# Reviewing a minibinder against a phage ProQ/FinO domain

The surface this binder covers is largely helical, a mix of exposed hydrophobic side chains and basic residues with loops at its edges. It belongs to a ProQ/FinO domain protein from an unclassified Zobellviridae phage.

Target sequence: MTLKGFRNYKRNIATLLSEFPMLLGTKDNPNVLSVGVLDDIKEHSAIPNYILKDVLNVWCSRIEYHRSMVSKGAFRWIDYSGVKPVLRVGKLPQSRKVWAWSQLGKRALNNPNVVVKYELYKLDNPLEQPRW

The 91-residue starting binder: DYYFESNALKNFFKPILISFFDDLAEALKNGDKKKAQSILDEFFDEMNDEDDSYGEDLFDFFSEDQIKEAIKKLIENGGFGLREILFKLLN

Modelled complex:
Amino acid sequence: MTLKGFRNYKRNIATLLSEFPMLLGTKDNPNVLSVGVLDDIKEHSAIPNYILKDVLNVWCSRIEYHRSMVSKGAFRWIDYSGVKPVLRVGKLPQSRKVWAWSQLGKRALNNPNVVVKYELYKLDNPLEQPRW
Amino acid sequence: DYYFESNALKNFFKPILISFFDDLAEALKNGDKKKAQSILDEFFDEMNDEDDSYGEDLFDFFSEDQIKEAIKKLIENGGFGLREILFKLLN
């Protein structure tokens, strides 16, 4: 059932947030993930790999995720190649921040509920405004 | 680099909305008011759960007011006209 799919998503993301809190952050303040992060964590999650990809795709398409791309300017992954896992941070390219601003602006133009979230974010983060 | 997606959330919620409206339309066509009310209650209880805010992600793409207006029209039509209602809602 499709509403059951929504409940399953909520359960799966709660599991991921518990498994990798420093990697993922929180629902309202997520961290930006490396493109390769799925390959890094797939052997270290209780979630089946095929579900994990779908859950991350949904998670990363949220407004809060795009906000984090702009405000944090960094992406994260976990390096399992050594004795202990190590959280890594890289600099998010400017082109990806610009893309994220574009997504925020487009969604705000198309949905009044999003406008309030977007304007409150701008007040809390007095960064240079997008030029769209 | 970084992991990102722009359409996955919208594509995740579209079939949820379609399934909800399909079930509601069938109940209305059958005159089953109790089932129609149960379908409505289950959907909005899940999407407006005060203990979690995941339902807000739906309303970021599909306005709650627009969803409620589509429901009102479907009820007024006795469950008919679903395709036209969904087309306007989902664009």

All structures and binding outcomes here come from computation, not from the bench. Each mutant changes the binder and is compared with its parent, the best design up to that point.

## Asp1Ser, Tyr2Phe and Pro15Ser

Relative to the parent, Asp1Ser, Tyr2Phe and Pro15Ser strengthen the predicted association. Binder residue 2, in the opening loop, leaves target Val32, Met69, Leu92 and Arg96 for Asn57, while residue 1 loosens its hold on target Val35. In helix 1, Ser15 meets target Met1, where proline had no steady contact. Removing proline may also steady that helix, though the credit cannot be divided. All three changes carry forward.

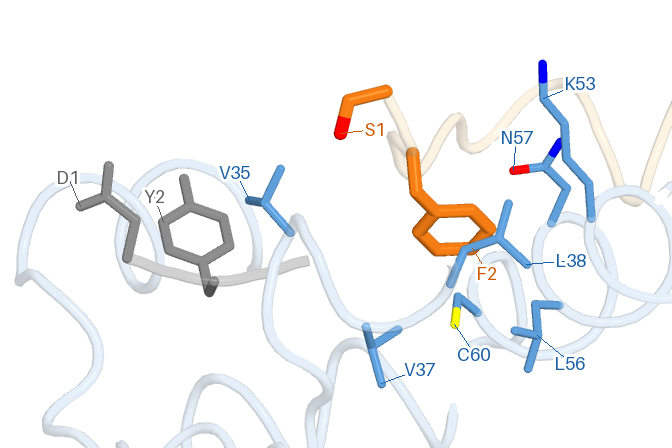
Tyr2Phe and Asp1Ser near target Val35 and Asn57, with the old binder laid onto the new pose, old side chains gray, new ones orange and target residues blue. Throughout, dashed lines are the polar contacts of just the one model drawn; the text follows the consensus of the predictions, so the two can differ.

## Tyr3Leu, Phe59Leu and Phe61Gln

Modeling suggests that with Tyr3Leu, Phe59Leu and Phe61Gln the binder loses much of its affinity. Residue 3 still only grazes target Asn57, and residue 59 keeps its backbone hydrogen bond to target Asn111. The clearest local difference is in helix 3, where Phe61 lay against target Arg107 and glutamine hardly reaches it. Aromatic rings pair well with arginine, so this is a plausible cause.

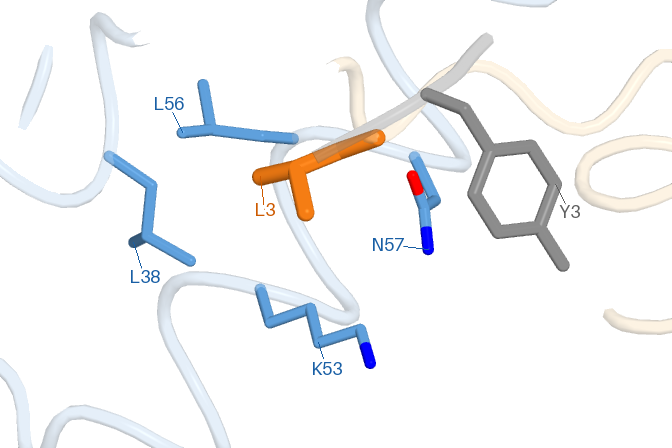
Tyr3Leu beside target Leu38, Lys53, Leu56 and Asn57.

## Phe2Leu, Glu42Thr and Gly55Ala

Think of Phe2Leu, Glu42Thr and Gly55Ala as a large downgrade to predicted binding. Glu42, in helix 2, packed against target Leu3 and Arg7 and formed a salt bridge with the arginine. Short, neutral threonine gives up the bridge and most of the packing, which may explain the loss. Leu2 also shifts from target Asn57 to Val35, and Ala55 finds no steady partner.

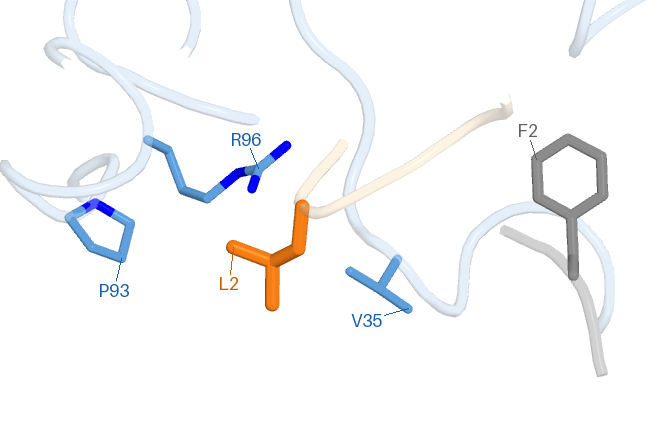
Phe2Leu with target Val35, Pro93 and Arg96, the old binder laid onto the new pose.

## Ser6Val and Leu9Thr

In brief, Ser6Val with Leu9Thr is predicted to be much worse. Valine cannot make the side-chain hydrogen bond that loop residue Ser6 made to target Gln103. Leu9 rested on target Ser61 and Arg62, whereas threonine hydrogen bonds to Ser61 and the Asn57 backbone. Those new bonds do not rescue the mutant, perhaps because beta-branched residues fit poorly around the start of helix 1.

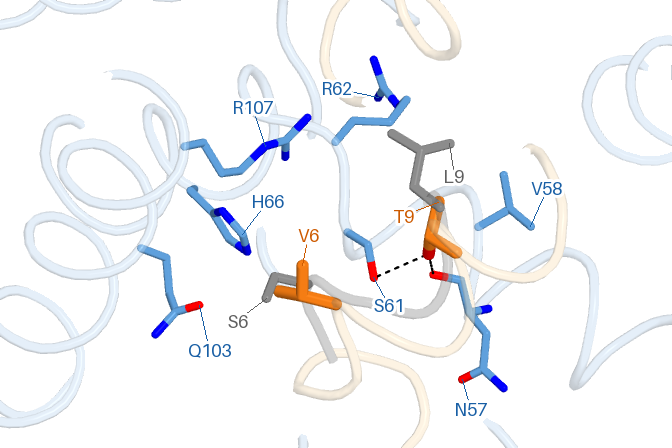
Leu9Thr and Ser6Val near target Asn57, Ser61, Arg62 and Gln103.

## Phe2Asp, Ser6Asn and Ser53Met

With Phe2Asp, Ser6Asn and Ser53Met, predicted affinity falls. Asp2 only brushes target Asn57, where the ring packed, and Asn6 loses the hydrogen bond to target Gln103. Met53 can bond to target Lys27 only through its backbone, having no hydroxyl. The cost may be spread over these small losses.

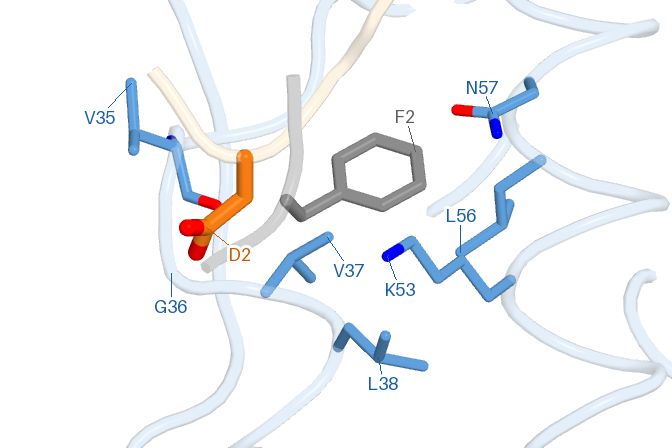
Phe2Asp near target Val35, Val37, Leu56 and Asn57.

## Ile16Asp and Phe61Asn

Predicted affinity after Ile16Asp and Phe61Asn stands far below the parent's, and the mutant has no reliable pose. In the parent, Ile16 of helix 1 covers target Met1 and Phe6, and Phe61 lies on target Arg107. Aspartate is a poor partner for a hydrophobic patch and asparagine lacks a ring, so either could be responsible.

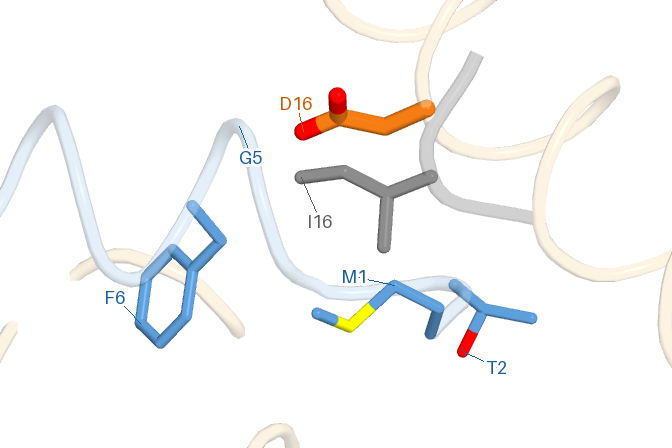
Ile16Asp with target Met1, Thr2, Gly5 and Phe6.

## Phe12Met, Ser19Gln and Glu46Arg

Phe12Met, Ser19Gln and Glu46Arg greatly weaken the modeled association relative to the parent, leaving its geometry uncertain. Binder Phe12 sat among target Met1, Phe6, Tyr9 and Val58, and Ser19 touched target Thr2. Glu46, in helix 2, formed salt bridges with target Arg7 and Lys10. An arginine there would be expected to repel both, probably compounding the loss of the ring.

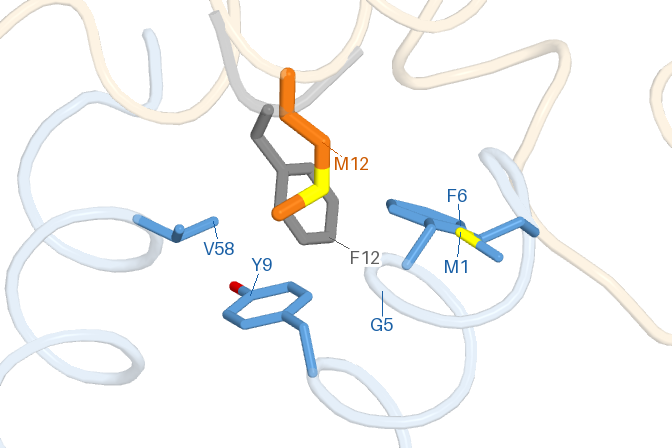
Phe12Met with target Met1, Phe6, Tyr9 and Val58.

## Glu5Lys, Glu46Asp and Phe59Trp

Upon Glu5Lys, Glu46Asp and Phe59Trp, modeling suggests that the binder retains its affinity. The shorter Asp46 keeps the salt bridge to target Arg7 but loses Lys10. Loop residue 5, formerly almost free, now packs against target Asn57 and Ser61, and Trp59 preserves the backbone bond to target Asn111. Either the shorter acid suffices or gains elsewhere offset it. The parent stays.

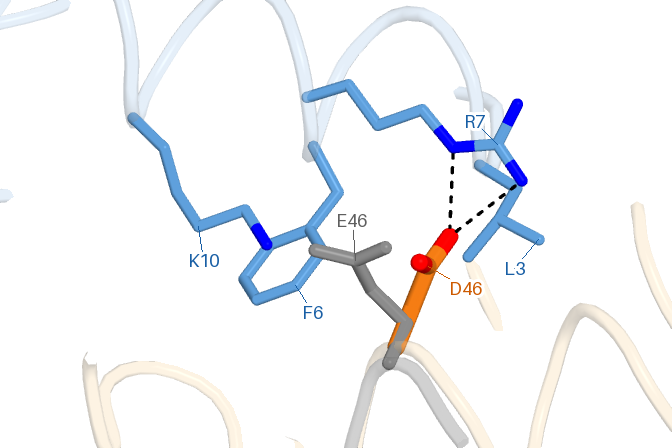
Glu46Asp facing target Leu3, Phe6, Arg7 and Lys10.

## Phe43Gly and Phe61Asn

Phe43Gly with Phe61Asn amounts to a steep downgrade in predicted binding. Asn61 has no steady contact where phenylalanine packed against target Arg107, again suggesting that a ring matters here. Residue 43 merely skims target Leu3 before and after, but glycine could destabilize helix 2, so the blame remains shared.

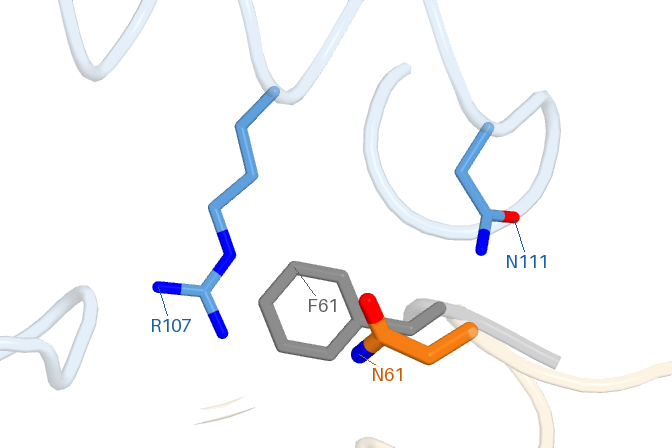
Phe61Asn with target Arg107 and Asn111.

## Leu9Gly

In a word, the prediction for Leu9Gly is better. Side-chain packing against target Ser61 and Arg62 gives way to a backbone hydrogen bond with Ser61, and binder Asp57 now packs on Arg62 and forms a salt bridge with target Lys27. Removing bulk may let the binder seat more closely, consistent with threonine's failure to help. The gain comes despite losing the bond from binder Ser6 to target Gln103, which evidently is dispensable. Gly9 carries forward.

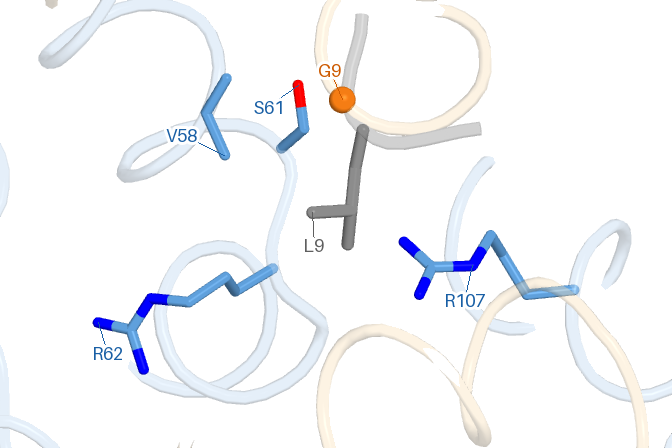
Leu9Gly beside target Val58, Ser61, Arg62 and Arg107.

## Ala8Thr

With Ala8Thr, predicted affinity stays about where it was. This helix 1 residue loosens its contact with target Asn57, while the binder's opening loop rearranges, bringing Tyr3 against target Phe75 and Leu92. That loop seems able to trade partners at little cost. Ala8 is kept.

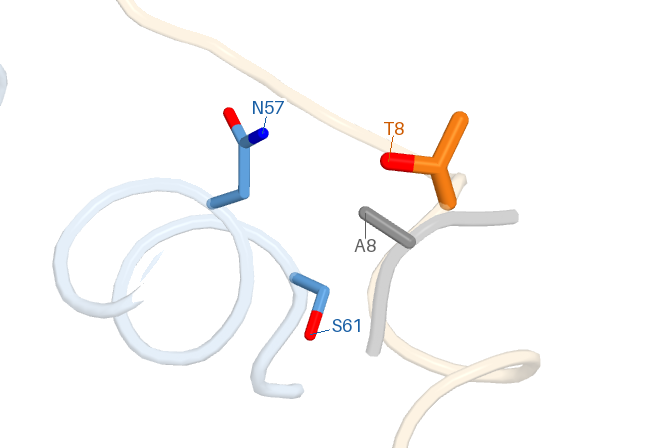
Ala8Thr next to target Asn57 and Ser61.

## Glu42Tyr and Asp60Lys

After Glu42Tyr and Asp60Lys, computed affinity stands well below the parent's. Tyr42 packs against target Leu3 and Arg7, but replaces the Arg7 salt bridge with a hydrogen bond. In helix 3, Lys60 pairs with target Glu64, relieving a like-charge contact, yet it loses the Lys117 salt bridge and Asn111 backbone bond and sits close to target Lys27. This basic surface appears to favor acids, though the two changes are not separated.

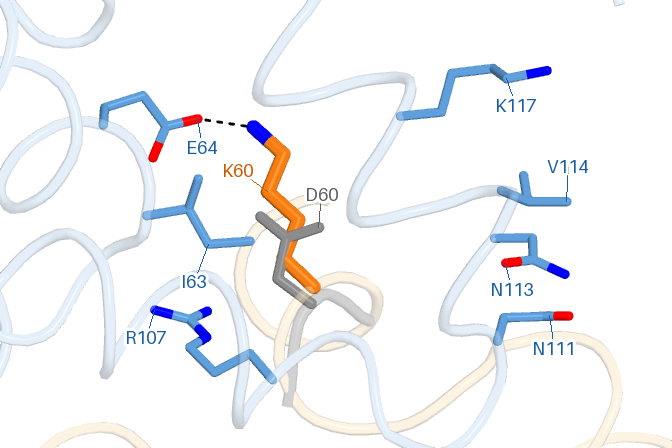
Asp60Lys among target Ile63, Glu64, Asn111 and Lys117.

## Ile16Lys, Glu46Asp and Ser53Asn

Against the parent, Ile16Lys, Glu46Asp and Ser53Asn sharply weaken the predicted association, and no dependable pose emerges. Asp46 was tolerated earlier in different company, and Ser53 bonds to target Lys27 through its backbone, which asparagine could also do. Suspicion therefore falls on Lys16, which, like aspartate before it, puts a charge where isoleucine covered target Phe6.

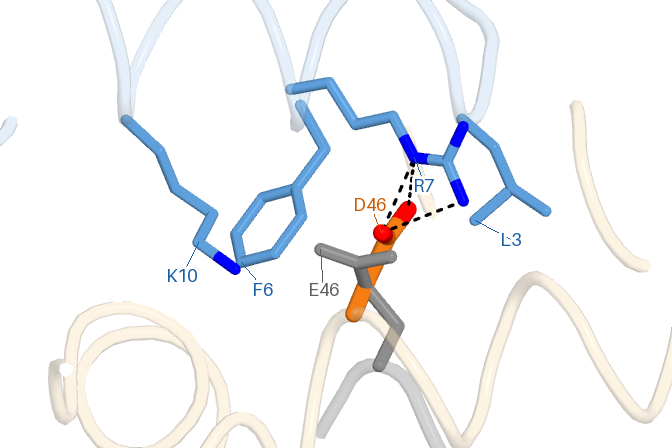
Glu46Asp with target Leu3, Phe6, Arg7 and Lys10.

## Phe59Tyr and Phe61Tyr

With Phe59Tyr and Phe61Tyr, modeling suggests that the binder gains affinity. Tyr61 keeps its ring against target Arg107 and adds a hydrogen bond to the backbone of target Ser61. Tyr59 makes the same backbone bond to target Asn111 as before. The hydroxyl of Tyr61 is the likelier contributor, although binder Phe12, Ser15 and Ile16 also regain contact with target Met1. Both tyrosines carry forward.

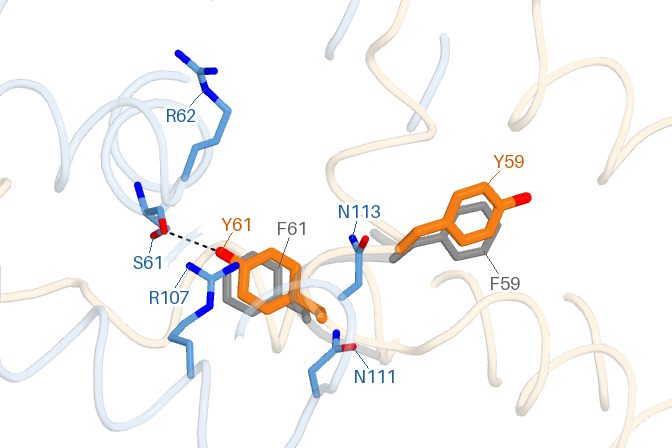
Phe61Tyr and Phe59Tyr near target Ser61, Arg107 and Asn111.

## Phe12Leu

Think of Phe12Leu as a downgrade to predicted binding. Phenylalanine reached target Met1, Phe6, Tyr9 and Val58, whereas leucine keeps only Val58. As a lone change, this is good evidence that hydrophobicity is not enough: the site appears to need the reach and flat face of a ring.

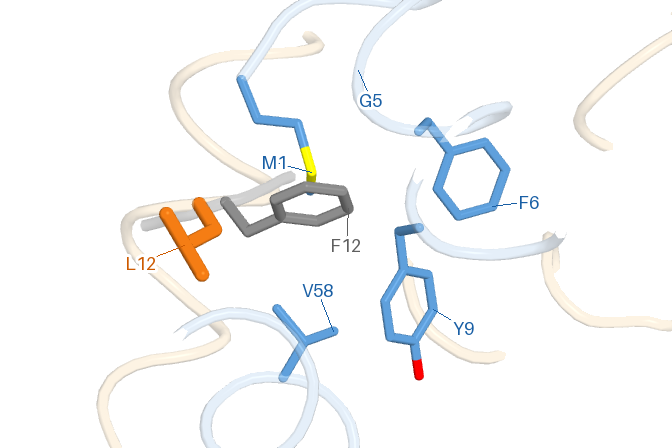
Phe12Leu among target Met1, Phe6, Tyr9 and Val58.

## Glu46Arg and Ser63Ile

Summed up, Glu46Arg with Ser63Ile is predicted to be far worse, with no credible placement on the target. Loop residue Ser63 scarcely touched target Asn111, while Glu46 packed against target Leu3 and Phe6 and paired with Arg7 and Lys10. Charge reversal is the likely cause, as both mutants carrying Arg46 lose their pose.

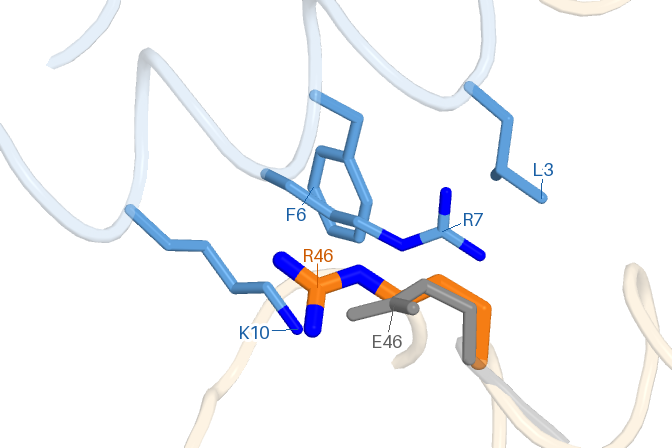
Glu46Arg facing target Leu3, Phe6, Arg7 and Lys10, with the mutant laid onto the parent's pose.

## The resulting design

The best design carries Asp1Ser, Tyr2Phe, Leu9Gly, Pro15Ser, Phe59Tyr and Phe61Tyr. It is predicted to bind far better than the starting binder, with a confidently modeled interface.

Final sequence: SFYFESNAGKNFFKSILISFFDDLAEALKNGDKKKAQSILDEFFDEMNDEDDSYGEDLYDYFSEDQIKEAIKKLIENGGFGLREILFKLLN

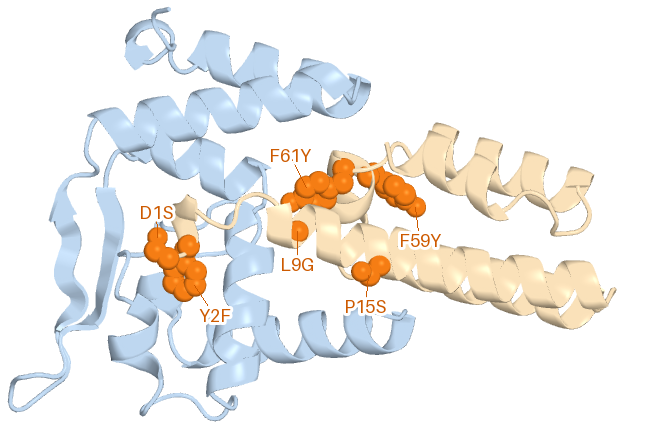
The whole final complex, with the target pale blue, the binder pale orange and side chains that differ from the start as orange spheres.

## What this target wants

The predictions favor hydrophobic cover for the target's first helix, centered on Phe6. Binder position 12 does best with phenylalanine and position 16 with a nonpolar residue such as isoleucine. Binder Phe13, Met47 and Tyr54 also pack here, though they are untested.

Around that patch, the models favor acids: binder Glu42 and Glu46 against target Arg7 and Lys10, and binder Asp60 against target Lys117. Near target Ser61, they prefer glycine at binder position 9 and an aromatic at position 61, with tyrosine able to lie on target Arg107 while bonding to the Ser61 backbone. Binder positions 8 and 59 look more forgiving.

The predictions argue against a charge at binder position 16, neutral replacements at 42, basic residues at 46 or 60, and losing the ring at 12 or 61. Of these warnings, only the one for position 12 rests on an isolated change.